# Reshaping a helical minibinder against a bacterial peroxidase

A methionine lies among leucines, valines and threonines on one helix of our target, a bacterial peroxidase, with charged and aromatic side chains on the helices nearby. The binder is a helical miniprotein of 78 residues. Nothing here has been measured: the structures and all effects on binding are computed.

Target sequence: MERDWRSAPLSGKRKAMLEYVTKLTLVPSRVTSHDVDELRGAGFSDRDVLDIAEVTAYYAYANRIADGLGVPVETWVEN

Starting binder: MMMKVFRKLKKYVPNLSNIEILVILHYFLRMFRALKEDPEEAREFAEDAAEMLKGGGLSDEEVDEVFKEVSEIIKKYQ

This is the structural model for those sequences.
């Protein structure tokens, strides 16, 4: 009945994942073990962290190929 | 499979950043992984995904449509 924004598990995991995915996407060279510890502290297992990193890396891979070829991601991914 | 779900989400919430859409994709994947072994955790991920979709402007009905269509895509790869 009463909500506690400071301890809400849904917003904590959401915030942690968004921060990690953003950093890994935009500035991967700045990702450290502290960033992984933040995910674990939010309740993600080591397997979860690996899965999150893999999906994020695939997204970066697709975008890098598209950028390198000078085409939109939709062009080569969809066909 | 991942890029097909990504494209579906982008159609529904084009105003969200690609990173936000990627996070929603993560929540769907987490939800489906947990469905059999931890239904309570799966519901929590589903609530996170729904809340982000509503933040992108979707009505409750549109969120239900997204869950249906994303579920159809993911089930093809299970």
């Amino acid at each position: 009945m009463e909500r506690d924004w400071r301890s809400a598990p849904l917003s904590g995991k959401r915030k942690a994942m968004l921060e990690y995915v953003t950093k890994l996407t935009l500035v991967p060279s700045r990702v450290t073990s502290h960033d992984v510890d933040e995910l674990r502290g939010a309740g993600f297992s080591d397997r979860d962290v690996l899965d999150i990193a893999e999906v994020t890396a695939y997204y970066a891979y697709a975008n890098r190929i598209a950028d390198g070829l000078g085409v939109p991601v939709e062009t080569w991914v969809e066909n | 499979m991942m890029m097909k779900v990504f494209r579906k989400l982008k159609k529904y919430v084009p105003n969200l950043s690609n990173i936000e859409i990627l996070v929603i994709l993560h929540y769907f994947l987490r939800m489906f992984r947990a469905l059999k072994e931890d239904p309570e955790e799966a519901r929590e991920f589903a609530e996170d995904a729904a809340e982000m979709l509503k933040g992108g402007g979707l009505s409750d009905e549109e969120v239900d449509e997204v869950f249906k269509e994303v579920s159809e895509i993911i089930k093809k790869y299970q």

The starting binder has no reliably predicted position on the target. Each trial is compared with the parent sequence, meaning the best design up to that point.

## Trial 1

R7->H + E51->Q is predicted to leave binding about the same. Binder H7 rests against target E74 and hydrogen bonds to it, while Q51 finds no lasting partner. That hydrogen bond is apparently not enough to matter, and neither change is kept.

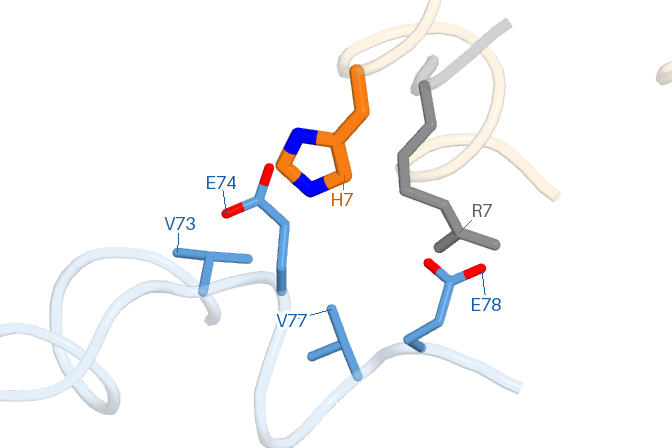
R7->H near target V73, E74 and V77, with the old side chain gray, the new one orange and target residues blue. Throughout, dashed lines are the polar contacts of just the one model drawn; a bond that most other predictions lack is treated as absent in the text.

## Trial 2

Y27->L + R30->L + D48->L is predicted to boost binding, and becomes the parent sequence. The binder now settles into a defined position. On its second helix, L27 meets target M17 and L30 lies against target D48 and I52; on its third, L48 leans on target K13. Leucine plausibly suits both the nonpolar residues and the carbon stems of the charged ones, though the changes share the credit.

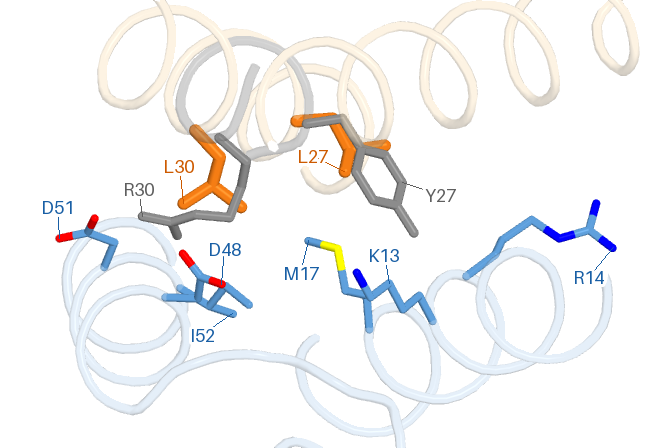
R30->L and Y27->L with target K13, M17, D48 and I52.

## Trial 3

F6->D + L27->M + E41->N + E44->R is predicted to diminish binding sharply. The model can no longer place the binder with confidence. In the parent sequence, F6 sits against target Y59, L27 against target M17, and E44 forms a salt bridge with target K13. Trading an aromatic ring for a carboxylate and reversing the charge beside that lysine probably outweigh any relief from removing the E41 charge near target D48.

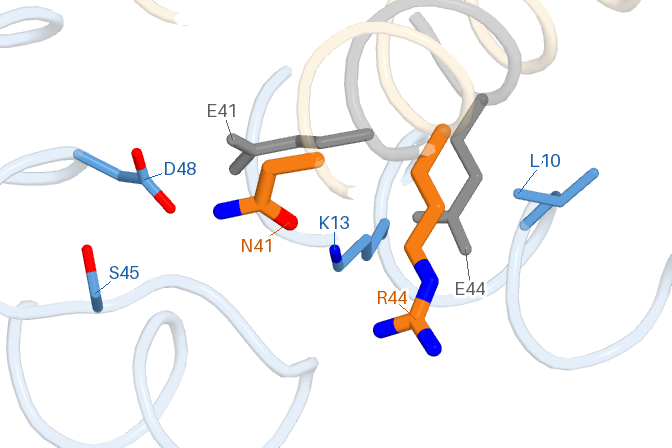
E44->R and E41->N with target L10, K13 and D48.

## Trial 4

With R33->H + F45->Q + E51->D, predicted binding is greatly diminished. Again no dependable placement emerges. Binder R33 normally pairs with target D48 and D51, F45 touches target F44, and E51 pairs with target R14. Histidine and aspartate may be too short to preserve those salt bridges, and glutamine is a polar substitute for an aromatic ring.

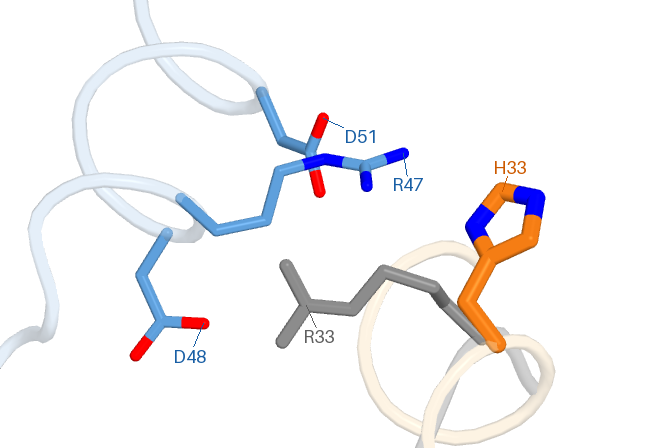
R33->H, overlaid on the parent complex, with target R47, D48 and D51.

## Trial 5

M2->T + N18->D + H26->N + E40->K is predicted to boost binding greatly, and all four changes are carried forward. Binder N26 stays against target M17, I52 and V55 but gives up the histidine's hydrogen bonds to target T56 and the I52 backbone. T2 retains only target Y58, D18 merely grazes target Y59, and K40 has no stable contact.

The gains appear elsewhere: binder M3 reaches target A62, and I19 exchanges target L26 for V21 and T25. Smaller side chains at binder positions 2 and 26 may let the helices seat better.

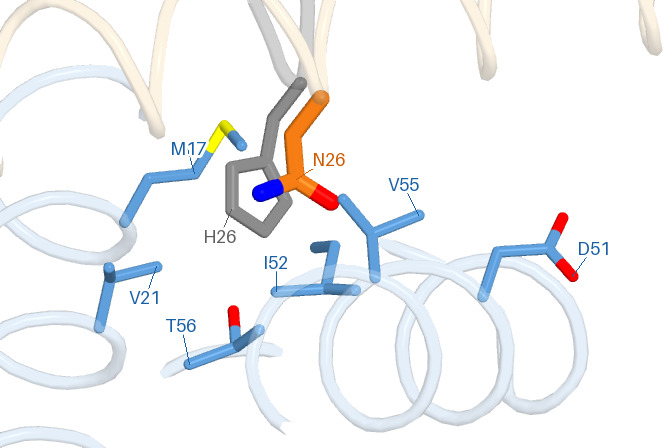
H26->N with target M17, I52, V55 and T56.

## Trial 6

I19->P + L22->I is predicted to diminish binding. Near the start of the binder's second helix, I19 spans target V21, T22 and T25, whereas proline reaches only T22. Binder I22 keeps the leucine's partners, target V21, T56 and Y59, although L29 loses target V55. The reduced coverage at position 19 is the likelier cost.

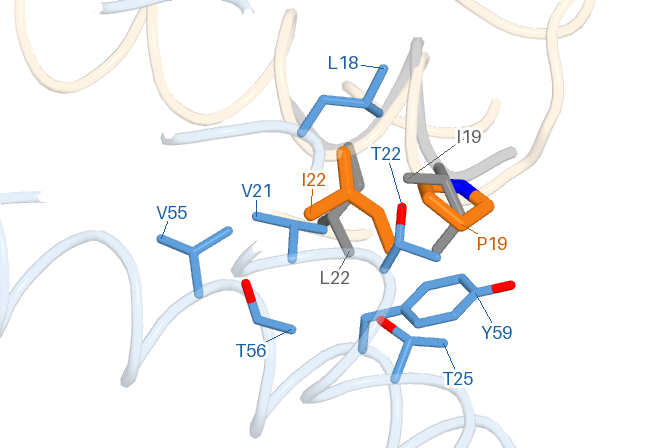
L22->I and I19->P with target V21, T22, T25, T56 and Y59.

## Trial 7

The combination K4->V + V23->I + L25->V + R33->N diminishes predicted binding. Binder I23 still meets target M17, L18 and V21, while V4 and V25 only brush the target. The clearest difference is at binder position 33, where a salt bridge to target D51 becomes a neutral hydrogen bond and contact with target R47 disappears. This suggests that arginine is useful here despite the like charge nearby.

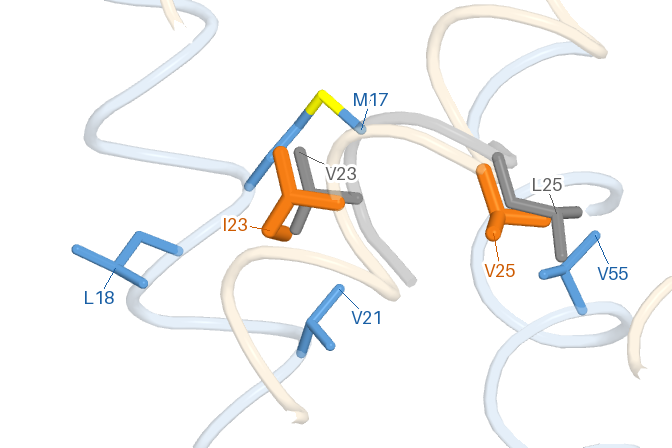
V23->I and L25->V with target M17, L18, V21 and V55.

## Trial 8

A steep drop in binding is predicted for M1->S + L30->Q + L48->E. Binder Q30 keeps target D48 but loses D51 and I52, and E48 shifts from target K13 to R14 while still touching L10. On the first helix, T2 loses target Y58 and M3 loses target A62 and V73. New polar contacts, from binder S1 to target N79 and binder E41 to target K13, do not compensate. The leucines' nonpolar surface seems the more valuable.

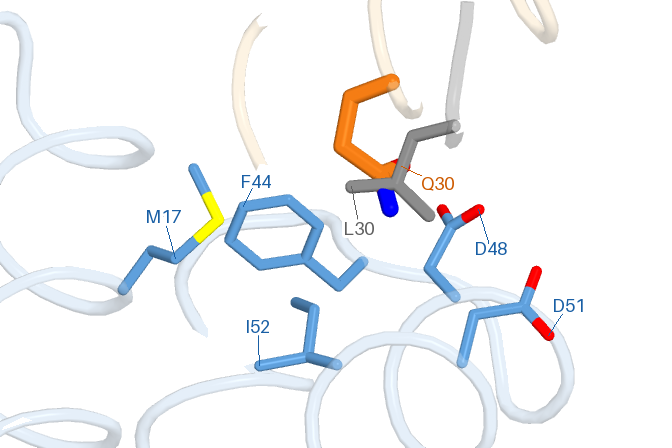
L30->Q with target F44, D48, D51 and I52.

## Trial 9

I19->Q + E41->I + M52->Y is predicted to diminish binding severely. The binder's position becomes uncertain, so only the old contacts can guide us. Glutamine brings an amide to the spot where I19 covers target V21, T22 and T25, and tyrosine puts a rigid ring where flexible M52 lies along target R14. Either could be responsible, and removing the E41 charge again brings no rescue.

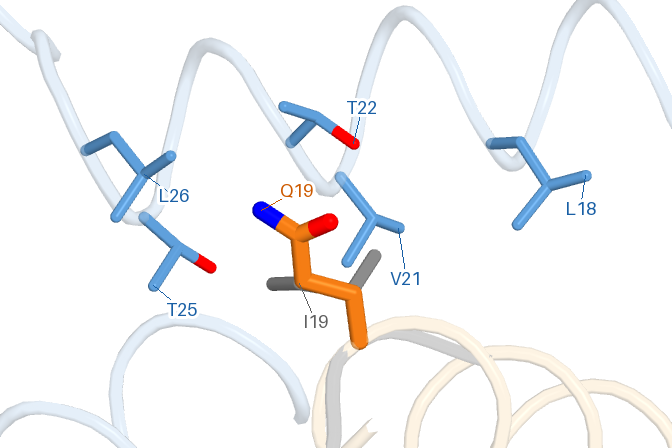
I19->Q, overlaid on the parent complex, with target V21, T22 and T25.

## Trial 10

For F6->K + E44->H, the model predicts greatly diminished binding. It finds no convincing arrangement for the complex. Binder E44 only skims target L10 and K13 in this parent sequence, so suspicion falls on the loss of F6 against target Y59. A charge of either sign at position 6 has now accompanied a lost placement, although position 44 changes in both cases too.

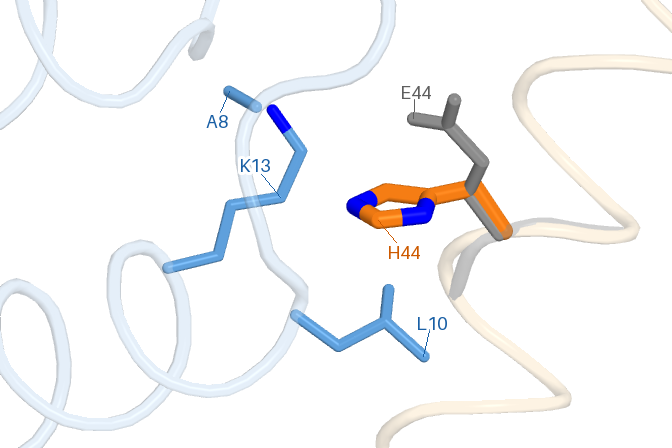
E44->H, overlaid on the parent complex, with target A8, L10 and K13.

## Trial 11

M3->F + L30->V + R33->E + F45->M is predicted to diminish binding markedly. Binder F3 keeps the methionine's partners and adds target Y58, and M45 touches target K13 as well as F44. However, the shorter V30 reaches only target I52, and E33 faces target D51 with a like charge instead of a salt bridge. That repulsion is a plausible cause, and binder R7, I19 and L48 also shed contacts.

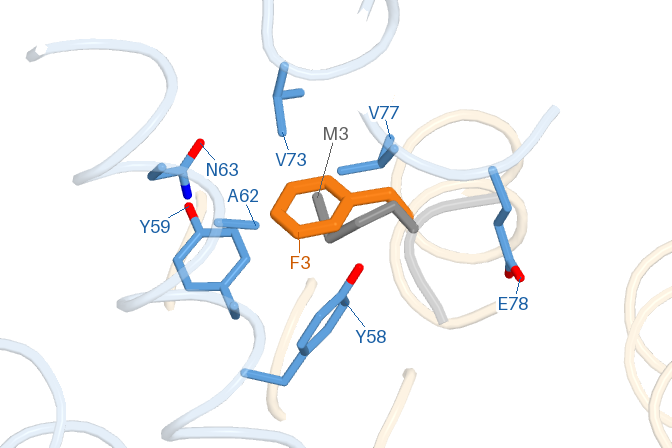
M3->F with target Y58, Y59, A62, V73 and V77.

## Trial 12

Conservative as it is chemically, M3->L + L22->I is predicted to diminish binding greatly. Binder L3 touches target Y58, V73 and V77 but loses Y59 and A62. I22 loses target T56, and L29 parts from target V55. Methionine's long, unbranched chain may reach into the target's aromatic and aliphatic cluster in a way leucine cannot.

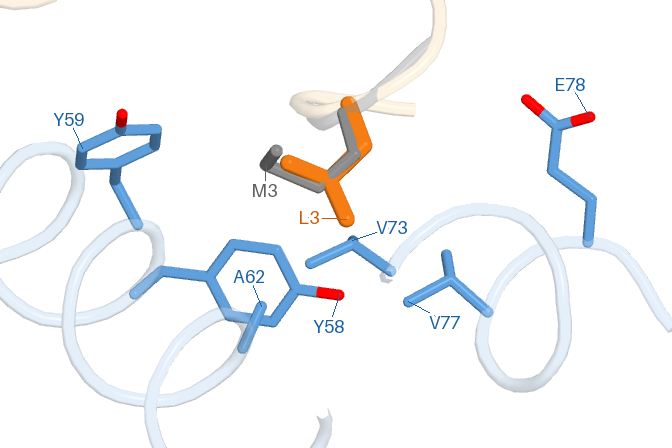
M3->L with target Y58, Y59, A62, V73 and V77.

## Trial 13

V23->K + L27->E brings a large predicted loss of binding. Binder K23 keeps target L18 and hydrogen bonds to T22, but abandons M17 and V21. E27 makes only glancing contact with target M17 and L18, and binder N26 comes away from target I52 and V55. Both changes put charge against a nonpolar patch, where the cost of shedding water probably exceeds the value of a hydrogen bond.

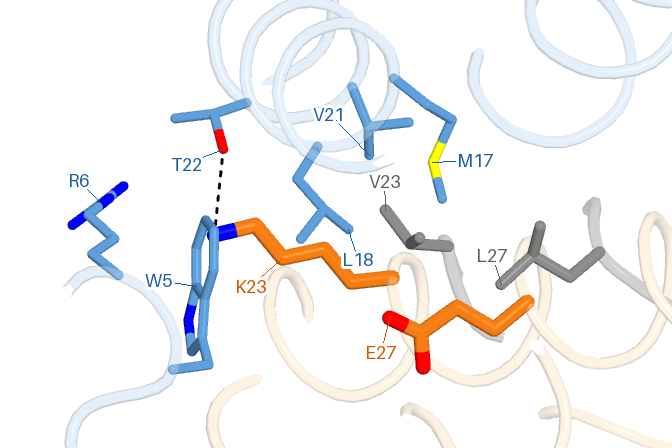
V23->K and L27->E with target M17, L18, V21 and T22.

## Trial 14

L22->I + N26->L makes little difference to predicted binding, so the parent sequence stands. Binder L26 meets the same target M17, I52 and V55 as the asparagine, while I22 keeps only target Y59. Unless the changes cancel, isoleucine is tolerable at position 22, which points toward I19->P and M3->L as the main costs in trials 6 and 12.

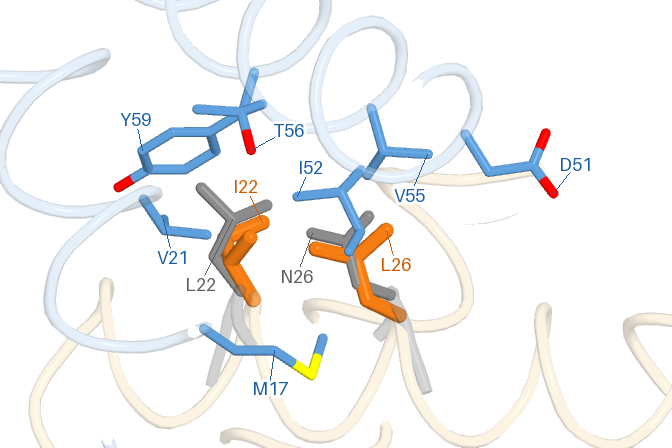
N26->L and L22->I with target M17, V21, I52, V55 and Y59.

## Trial 15

M1->N + R7->Y + D18->E + L22->E is predicted to diminish binding heavily. No trustworthy complex results. Binder M1 and D18 have little contact to lose, but R7 lies against target E74, and L22 sits among target V21, T56 and Y59. A carboxylate in that largely nonpolar space is the most likely problem, although it is not tested alone.

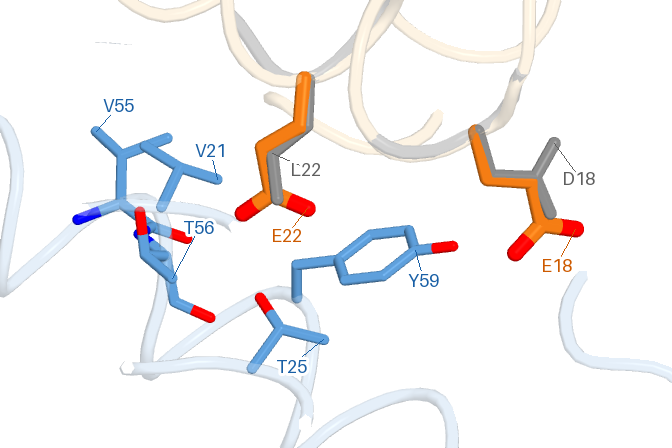
L22->E and D18->E, overlaid on the parent complex, with target V21, T56 and Y59.

## Trial 16

Predicted binding falls far with M1->F + L22->F + L30->I. Although every new side chain is hydrophobic, the binder's placement is again unresolved. Phenylalanine may be too bulky between target V21 and Y59, and isoleucine's early branch may fit poorly against target D48, D51 and I52. Shape appears to matter along with hydrophobicity.

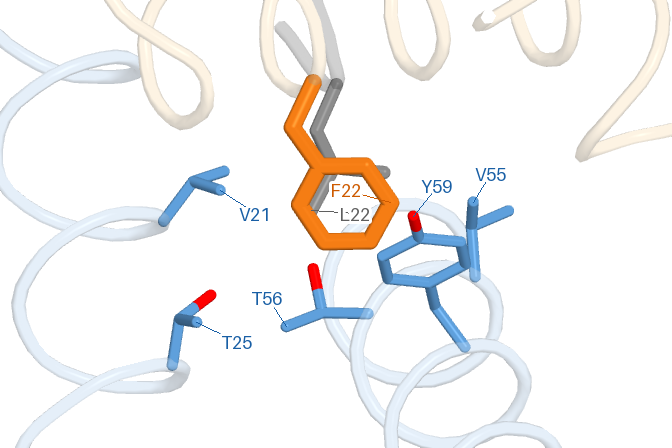
L22->F with target V21, V55, T56 and Y59.

## Trial 17

N26->A + L29->M is predicted to boost binding, and both changes are kept. Binder A26 retains target I52 and V55 while releasing M17, and M29 only brushes target V55. Binder D18 now rests against target Y59, while L22 loses target T56. These contacts do not clearly explain the gain. Since leucine at position 26 gives no evident benefit, alanine may help through its small size or its preference for helices.

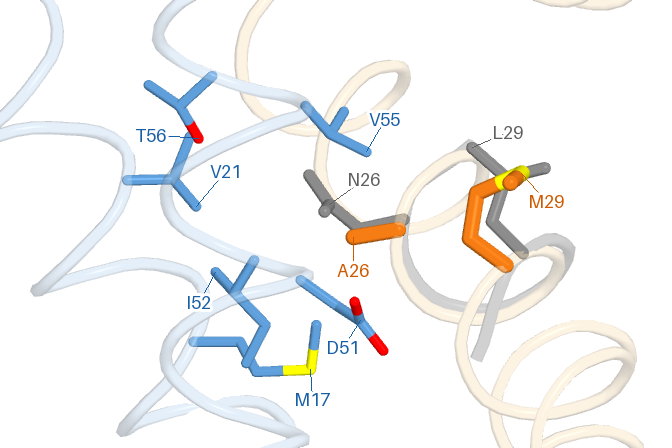
N26->A and L29->M with target M17, I52, V55 and T56.

## The resulting design

The best design combines the changes from trials 2, 5 and 17. It is predicted to bind far better than the start, with a confidently modelled interface.

Final binder: MTMKVFRKLKKYVPNLSDIEILVILALFMLMFRALKEDPKEAREFAELAAEMLKGGGLSDEEVDEVFKEVSEIIKKYQ

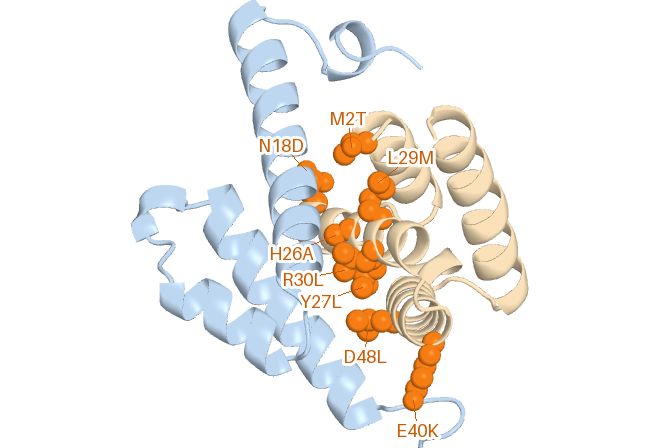
The final complex, with the target pale blue, the binder pale orange and side chains that differ from the start as orange spheres.

## What this target wants

Because the changes come in groups, preferences at single positions remain inferences. The predictions favor an aliphatic face on the binder's second helix: I19, L22, V23 and L27 cover target M17, L18, V21, T22, T25 and Y59. A small residue at binder position 26 suits target I52 and V55, and leucine at position 30 spans target F44, D48, D51 and I52.

On the first helix, they favor flexible M3 among target Y58, Y59, A62, V73 and V77, with aromatic F6 against Y59. On the third, nonpolar F45, L48 and M52 cover target F44, L10, K13 and R14. Among charged contacts, the best supported is binder R33 with target D51.

The predictions argue against charges at binder positions 6, 22, 23 and 27, polar replacements for I19, L30 or L48, and an acid at position 33. They also discourage proline at 19, a bulky ring at 22 and even modest changes of shape at 3 and 30. Added hydrogen bonds do not make up for lost nonpolar fit in these models.